Scientist: What surface does the binder cover? The target is Pseudomonas secretion protein G from Morganella, or possibly one domain of it.

Target sequence: MTDYSDERLLAEISLAGILAGKYQEAESIATWLLTQDKKYHESGKLIMVTSWHACKRYTDIINLLSEECSASLLPFKALSEYHIGLNHTLKNTIKTLKSDGNNELMAFAKQFEEDLFL

Starting nanobody: QVQLVESGGGLVQAGGSLRLSCAASGRTFGIFAMGWFRQAPGKERESVAAISLSGSSTHYADSVKGRFTISRDNSKNTVYLQMNSLKPEDTAVYYCAAQIFSLGYYWGPVLYWGQGTQVTVSS

Predicted structure:
């Protein structure tokens, strides 16, 4: 599995599986991606945090994303911090998104900050 | 938590029009990209349309392009799907979806699903 289109296909299949309640199957694919070259780790993390969000495993998401991760995954961290009430940590995640994110991620951060009066 | 409730489905003749609404409740509606998906009997659920959180970017499946229009009104926490020139193959249950990150056509993670509304297009 060395091609961007193969990685995207696996992510799409896994996300569809999560919709159908196939959490263990999606997480197995995610785990396999996390054992591959670092370039596949973002997709593995995306599948994992999507499954964990569906299962309300917010602390697991925060722990996984506390290490270095793509700015594109930080909205999952922010949502998880919000759900368990880690307001100080959430403010830091929002600040990072505002400084490092693309236009969509910056809009997410600004809207989240406005909604929560951060 | 965001709860999504679809409405506006029903029976319509081919060539007709229908407008679906998705009312969202809960805080933070404005942080989500929104999408419409559909599932016909015996088929996999497929993306139909998506709209960015600001409403500035939209994307459509090729099968509906030019006939369907997605829009959103963040002041009412509502997303819409205007469906024109309906065909029998548009018959499906239509689902509203909230997504954190969308590049239009990218079928990224759906965090919240509605329960669906049936659209039936008779010939």
């Amino acid at each position: 599995m060395t091609d961007y289109s193969d990685e995207r296909l696996l992510a799409e299949i896994s996300l569809a599986g999560i919709l159908a309640g196939k959490y263990q199957e999606a997480e197995s694919i995610a785990t396999w991606l996390l054992t591959q070259d670092k370039k596949y780790h973002e997709s593995g993390k995306l599948i994992m945090v999507t499954s964990w969000h569906a299962c309300k495993r917010y602390t697991d998401i925060i722990n996984l994303l506390s290490e270095e991760c793509s700015a594109s995954l930080l909205p999952f961290k922010a949502l998880s911090e919000y759900h368990i009430g880690l307001n100080h940590t959430l403010k830091n995640t929002i600040k990072t998104l505002k400084s490092d994110g693309n236009n969509e991620l910056m809009a997410f951060a600004k809207q989240f900050e406005e909604d929560l009066f951060l | 938590q965001v709860q999504l409730v679809e409405s506006g489905g029903g029976l319509v003749q081919a060539g007709g029009s229908l407008r679906l609404s998705c009312a969202a409740s809960g805080r933070t509606f404005g942080i989500f990209a929104m999408g419409w998906f559909r599932q016909a009997p015996g088929k996999e659920r497929e993306s139909v349309a998506a709209i960015s959180l600001s409403g500035s970017s939209t994307h459509y499946a090729d099968s509906v392009k030019g006939r369907f229009t997605i829009s959103r009104d963040n002041s009412k926490n509502t997303v819409y799907l205007q469906m024109n020139s309906l065909k029998p193959e548009d018959t499906a249950v239509y689902y509203c979806a909230a997504q954190i990150f969308s590049l239009g056509y990218y079928w990224g993670p759906v965090l919240y699903w509605g329960q669906g509304t049936q659209v039936t297009v008779s010939s």

Colleague: A helical, largely hydrophobic face. The binder's CDR1 lies against target L79, F108 and F112, CDR2 against E104, A107 and F108, and CDR3 across a patch including L15, L46, T50 and F76. Numbering runs sequentially along each chain, without an antibody scheme. Every structure and binding effect here is computed, not measured.

Scientist: With the starting design as the reference, what does Y105R/P109Q in CDR3 do?

Colleague: It is predicted to bind more weakly. Binder P109 rests on target L15, L46, T50 and F76 in the reference, while Y105 grazes target R8. The variant has no reliable pose, so a mismatch between polar glutamine and that greasy patch is only an inference.

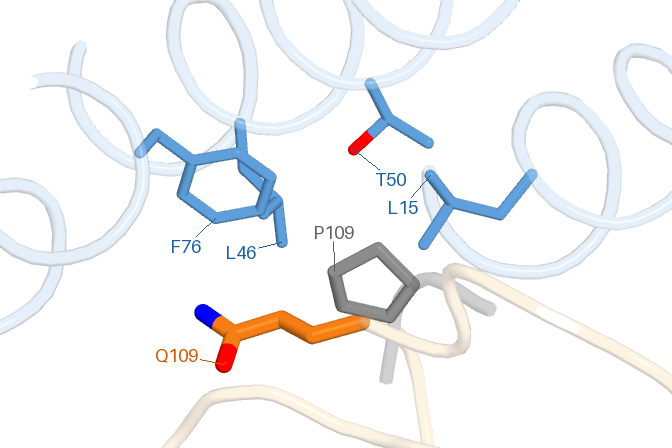
P109Q beside target L15, L46, T50 and F76, with the old side chain gray, the new one orange and target residues blue. Throughout, dashed lines are the polar contacts of just the one model drawn; a bond that most other predictions lack is treated as absent in the text.

Scientist: And G104L/Y105F, in the same loop?

Colleague: Predicted affinity is higher, and this becomes the reference. Leucine reaches target E42 and L46, where glycine had no stable contact. Phenylalanine, lacking tyrosine's hydroxyl, settles against target R8, A11, E12, L15 and L46. Hydrogen bonds also join binder Y112 to target H53 and the binder G30 backbone to target D115. Extra nonpolar burial plausibly helps, though neither mutation is isolated.

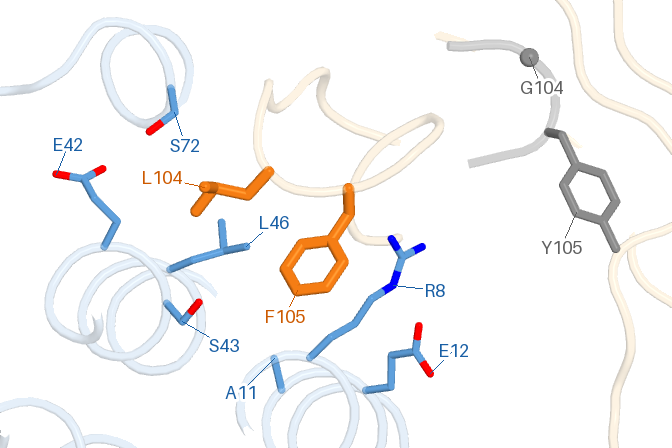
Y105F and G104L near target R8, A11, E12, E42 and L46, with the old binder laid onto the new pose.

Scientist: What about L104G/P109Q?

Colleague: It is a far poorer predicted binder. Glycine removes the side chain lying against target E42 and L46, and glutamine replaces the proline ring on L15, L46 and F76. Where the variant sits is uncertain.

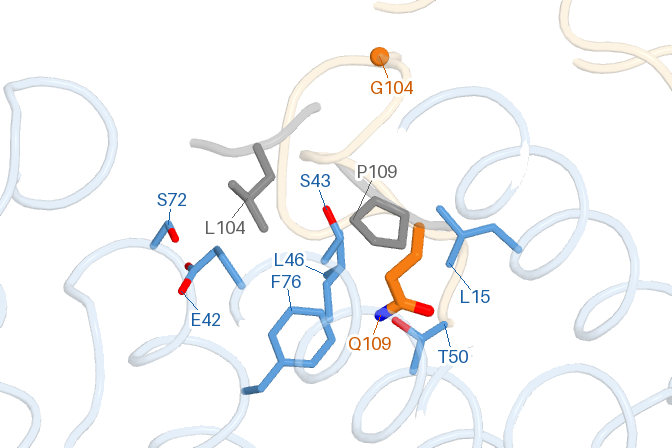
P109Q and L104G with target L15, E42, L46, T50 and F76.

Scientist: How does L53G/L104S fare?

Colleague: It underperforms badly in silico. In CDR2, glycine gives up leucine's packing against target A107 and F108. In CDR3, serine only brushes target E42 and S72. Both loops lose hydrophobic bulk, which probably accounts for the drop.

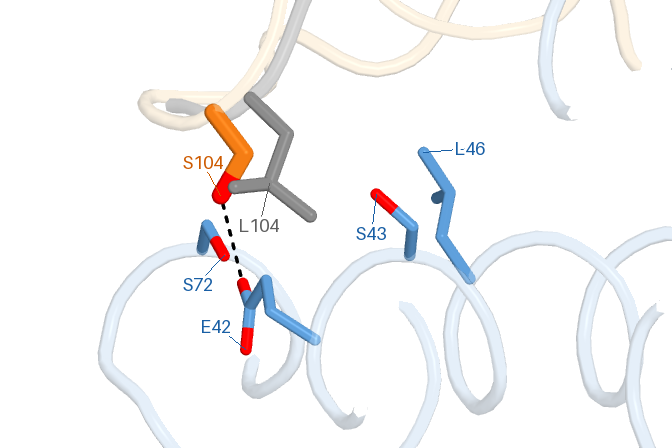
L104S beside target E42, S43, L46 and S72.

Scientist: What happens with T28E/S102H?

Colleague: It is predicted to bind more tightly, so both mutations carry forward. The old residues made only glancing contact. In CDR1, the longer glutamate lies against target Y82 and L116 and hydrogen-bonds to H83. In CDR3, histidine meets target L46 and S72 and hydrogen-bonds to E42, so its polar ring seems suited to this mixed surface. The binder G30 backbone bond is lost, as is L104's contact with target L46.

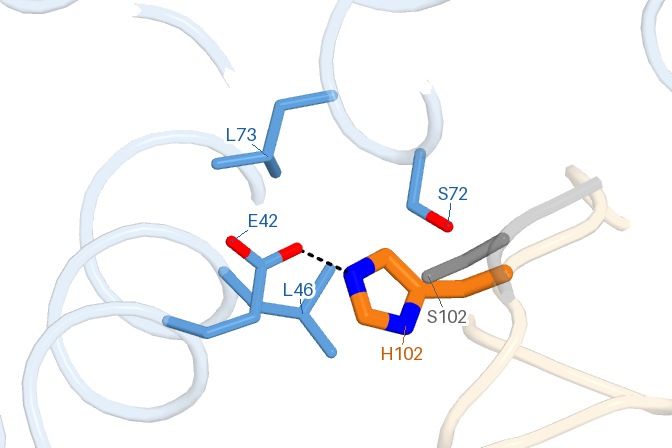
S102H among target E42, L46, S72 and L73.

Scientist: And I100V/Y112T, both in CDR3?

Colleague: Predicted affinity is much lower. Valine, one carbon smaller, loses isoleucine's hold on target P75 and F76, and threonine loses tyrosine's light touch on H53 and H83. Binder H102's bond to target E42 also disappears, suggesting that the loop shifts.

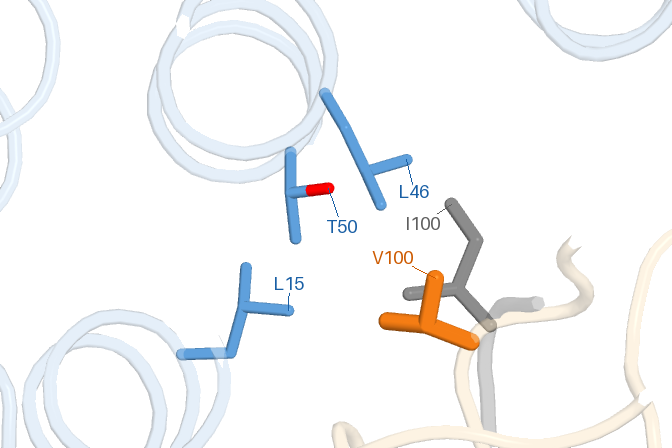
I100V with target L15, L46 and T50, the old binder laid onto the new pose.

Scientist: What does L53V/F101R give?

Colleague: A better predicted binder, which becomes the reference. In CDR3, phenylalanine lay against target N102, E104 and L105, whereas arginine forms a salt bridge with E104. Valine keeps target A107 but loses F108. Charge pairing is the likelier benefit, although the mutations come together.

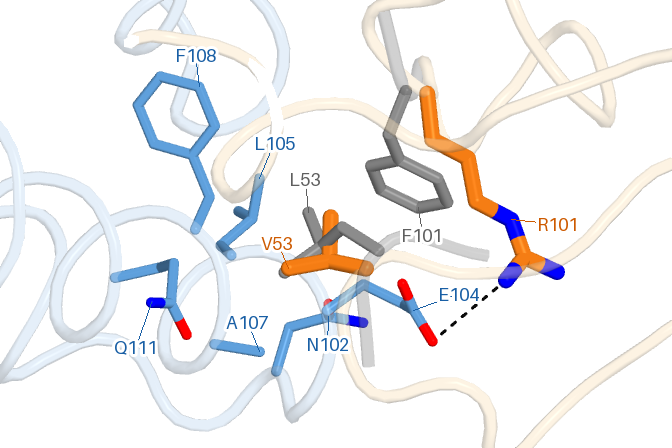
L53V and F101R near target N102, E104, L105, A107 and F108.

Scientist: How about H102S/G108S in CDR3?

Colleague: It is predicted to bind much more weakly. Binder S102 merely skims target L46, giving up histidine's bond to E42 and its packing against S72 and L73. Binder position 108 has no stable partner either way, though replacing glycine could restrict the loop's shape.

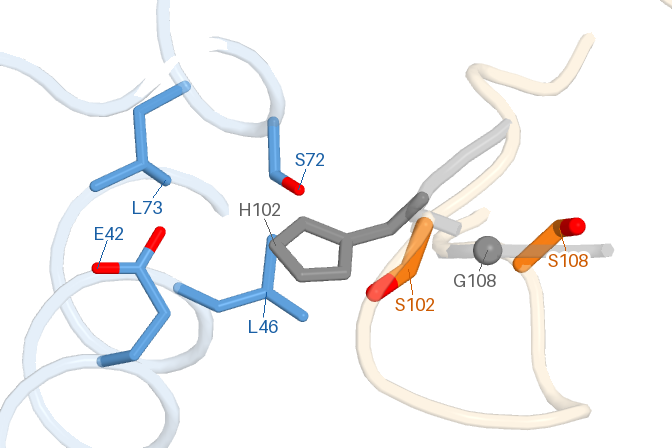
H102S and G108S with target E42, L46, S72 and L73.

Scientist: And G30H/I31F/P109S?

Colleague: Predicted affinity is far lower. In the reference, CDR1's I31 fits against target F108, Q111, F112 and L116, with G30 close to target Q111 and D115. Larger rings might crowd that site, and serine removes the CDR3 proline ring, but there is no dependable pose to distinguish these explanations.

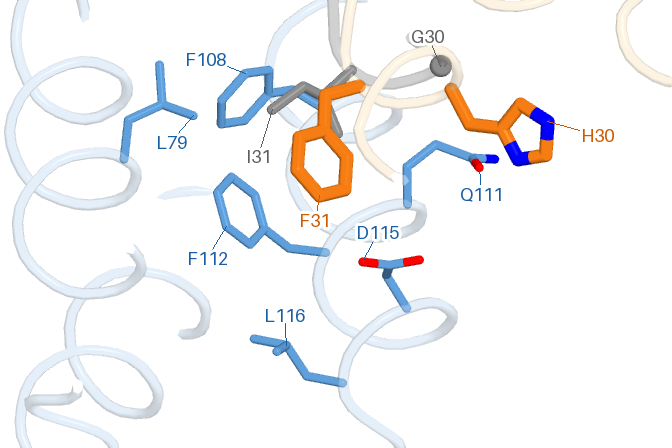
I31F and G30H beside target F108, Q111, F112, D115 and L116.

Scientist: What comes of P109Y/V110T/Y112W?

Colleague: It strongly underperforms in silico. Bulkier rings replace both the proline on the hydrophobic patch and the tyrosine bonded to target H53, while binder V110 had no lasting contact to lose. Crowding is plausible, but the variant cannot be placed reliably.

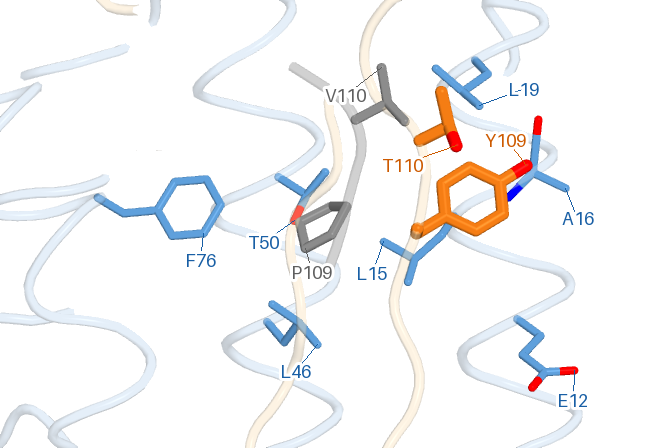
P109Y and V110T near target L15, L19, L46, T50 and F76.

Scientist: What about V53L/L103S/Y106G?

Colleague: It outperforms the reference in silico and replaces it. The restored CDR2 leucine regains target F108. In CDR3, serine trades leucine's contact with target N102 for a hydrogen bond to S72, and glycine removes a tyrosine that scarcely reached R8. Target H83 now bonds to binder Y112 instead of E28. Any of these changes could contribute.

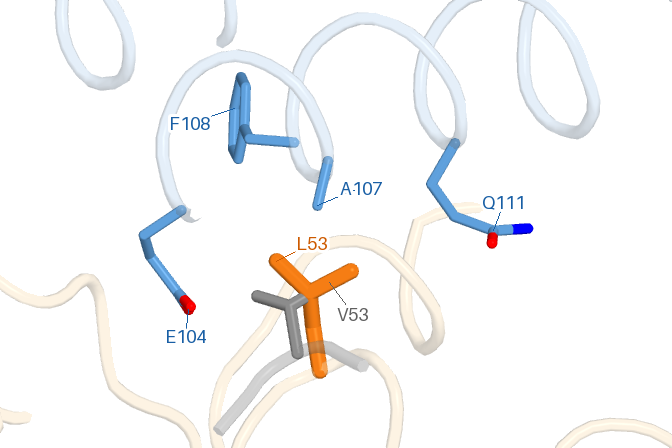
V53L beside target E104, A107, F108 and Q111.

Scientist: And I31L/F105M/L111V?

Colleague: Predicted affinity is essentially unchanged, so the reference stays. Leucine keeps target F108, Q111 and F112, and valine in CDR3 keeps H53 and F76. Methionine covers target E12, L15 and L46, where phenylalanine covered A11 and L46. These sites appear to tolerate similar hydrophobic residues.

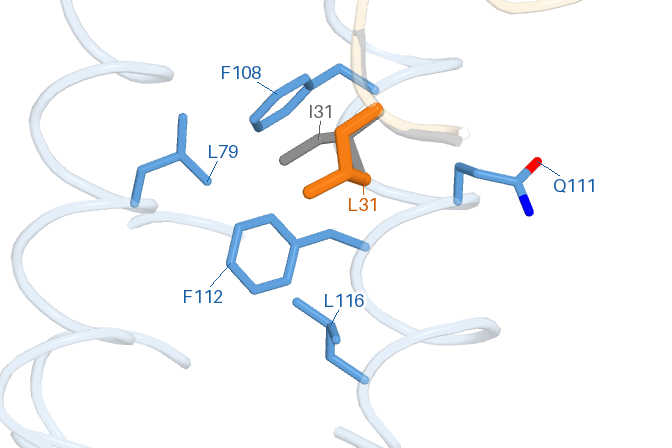
I31L among target L79, F108, Q111, F112 and L116.

Scientist: How does G30S/S103G/L111A compare?

Colleague: It is a much poorer predicted binder. Glycine removes the hydroxyl bonded to target S72, alanine shortens the side chain lying on H53 and F76, and serine adds bulk near Q111 and D115. With no trustworthy pose, the cause stays open.

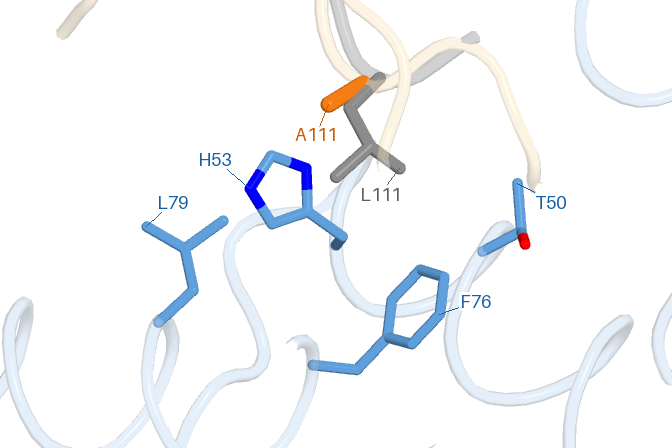
L111A with target T50, H53, F76 and L79, the variant laid onto the earlier design's pose.

Scientist: What does E28T/H102S do?

Colleague: It is predicted to bind more weakly. Threonine exchanges target L116 for Y82 and F112, while serine again loses the bond to E42 and most of histidine's packing. Neighbouring binder S103 also loses its bond to target S72, so histidine may help position this stretch.

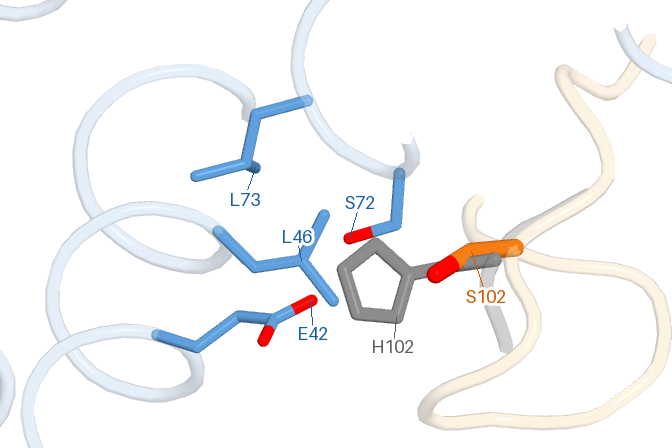
H102S beside target E42, L46, S72 and L73.

Scientist: And H102Y/P109M?

Colleague: Predicted affinity is sharply lower. Tyrosine may be too long for histidine's place by target E42, and methionine, though hydrophobic enough for L15 and F76, lacks proline's backbone constraint. No credible pose supports either guess.

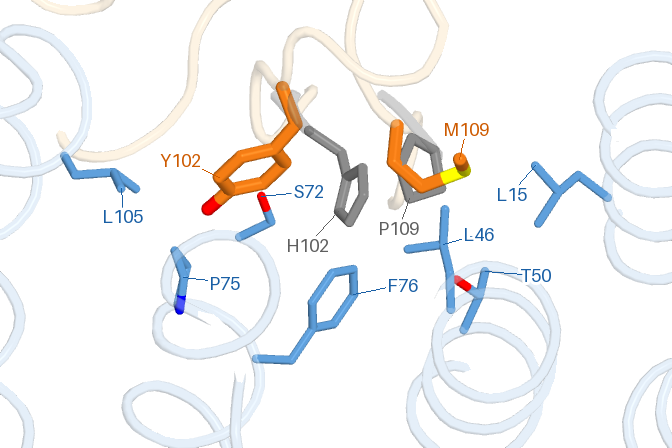
H102Y and P109M near target L15, L46, T50, S72 and F76.

Scientist: What happens with E28L/F105N/Y112L?

Colleague: It underperforms by a wide margin in silico. Binder L28 spreads over target Y82, F112, D115 and L116. However, polar N105 gives up packing against target A11 and L46, and L112 loses tyrosine's bonds to target H53 and H83. Those losses apparently outweigh the added contact.

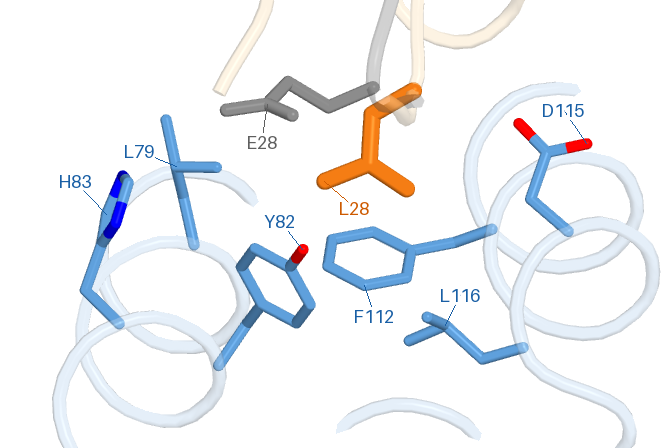
E28L with target Y82, H83, F112, D115 and L116.

Scientist: How about I31R/R101Y/F105L?

Colleague: It is predicted to bind far more weakly. Binder R31 gains a salt bridge to target D115 but puts charge beside F108 and F112. Tyrosine still touches target E104 without pairing charges, and leucine meets the same residues as the methionine tolerated earlier. That points tentatively to the relocated charge, though binder P109 also loses target F76.

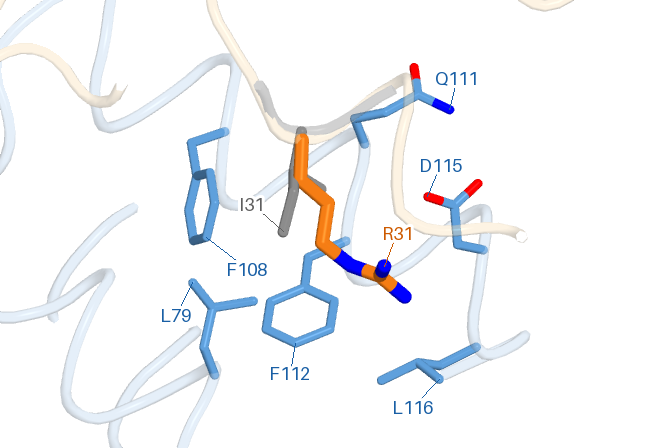
I31R beside target F108, Q111, F112 and D115.

Scientist: And L53W/H102Q/L111I?

Colleague: This variant is a considerably poorer predicted binder. Tryptophan bonds to target Q111 but leaves F108. Glutamine bonds to the target S72 backbone but leaves E42 and L73. Isoleucine retains target H53 and F76, although binder Y112 stops packing against H53. The new hydrogen bonds seem not to repay what is lost.

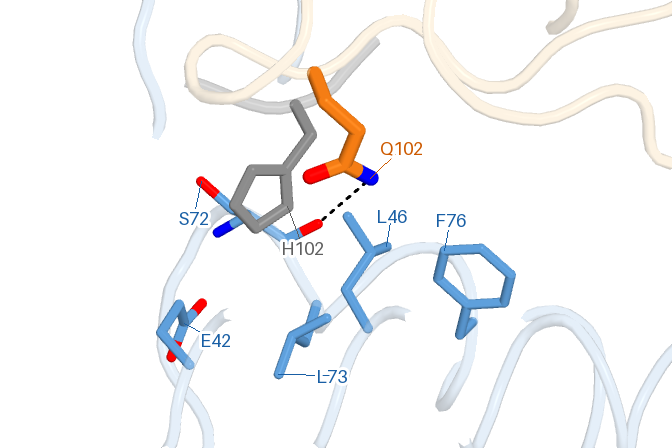
H102Q among target E42, L46, S72, L73 and F76.

Scientist: Which design is best overall?

Colleague: The one carrying T28E/F101R/S102H/L103S/G104L/Y105F/Y106G. It is predicted to bind far more tightly than the start, with a confidently modelled interface.

Final sequence: QVQLVESGGGLVQAGGSLRLSCAASGREFGIFAMGWFRQAPGKERESVAAISLSGSSTHYADSVKGRFTISRDNSKNTVYLQMNSLKPEDTAVYYCAAQIRHSLFGWGPVLYWGQGTQVTVSS

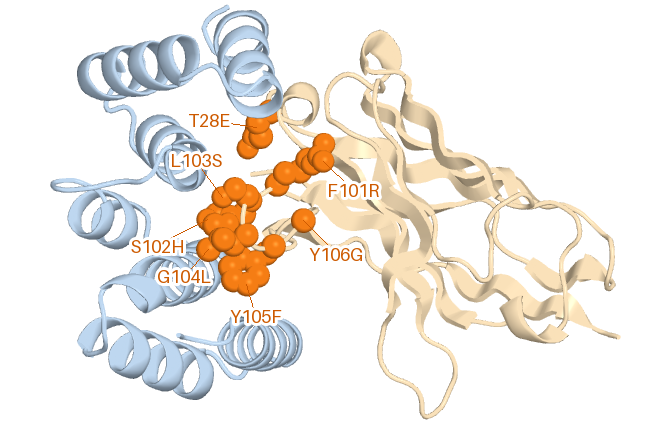
The whole final complex, with the target pale blue, the binder pale orange and side chains that differ from the start as orange spheres.

Scientist: So what does this target want from a binder?

Colleague: The predictions favor hydrophobic packing with well-placed polar partners, though mutations come in groups and individual roles remain inferences. The packing comes from binder I31 and L53 around target F108, I100 on target P75 and F76, F105 on target A11 and L46, and L111 on target H53 and F76. Compact, rigid P109 sits among target L15, L46, T50 and F76, and every variant replacing it lacks a reliable pose.

For polar partners, they favor a positive charge at binder 101 facing target E104, histidine at 102 for target E42, a small hydroxyl at 103 for target S72, and tyrosine at 112 for target H53 and H83. Similar hydrophobic residues appear acceptable at binder 31, 105 and 111. The predictions argue against replacing the binder's P109 or H102, shrinking its I100, L104 or Y112, or putting charged or strongly polar side chains at its positions 31 and 105.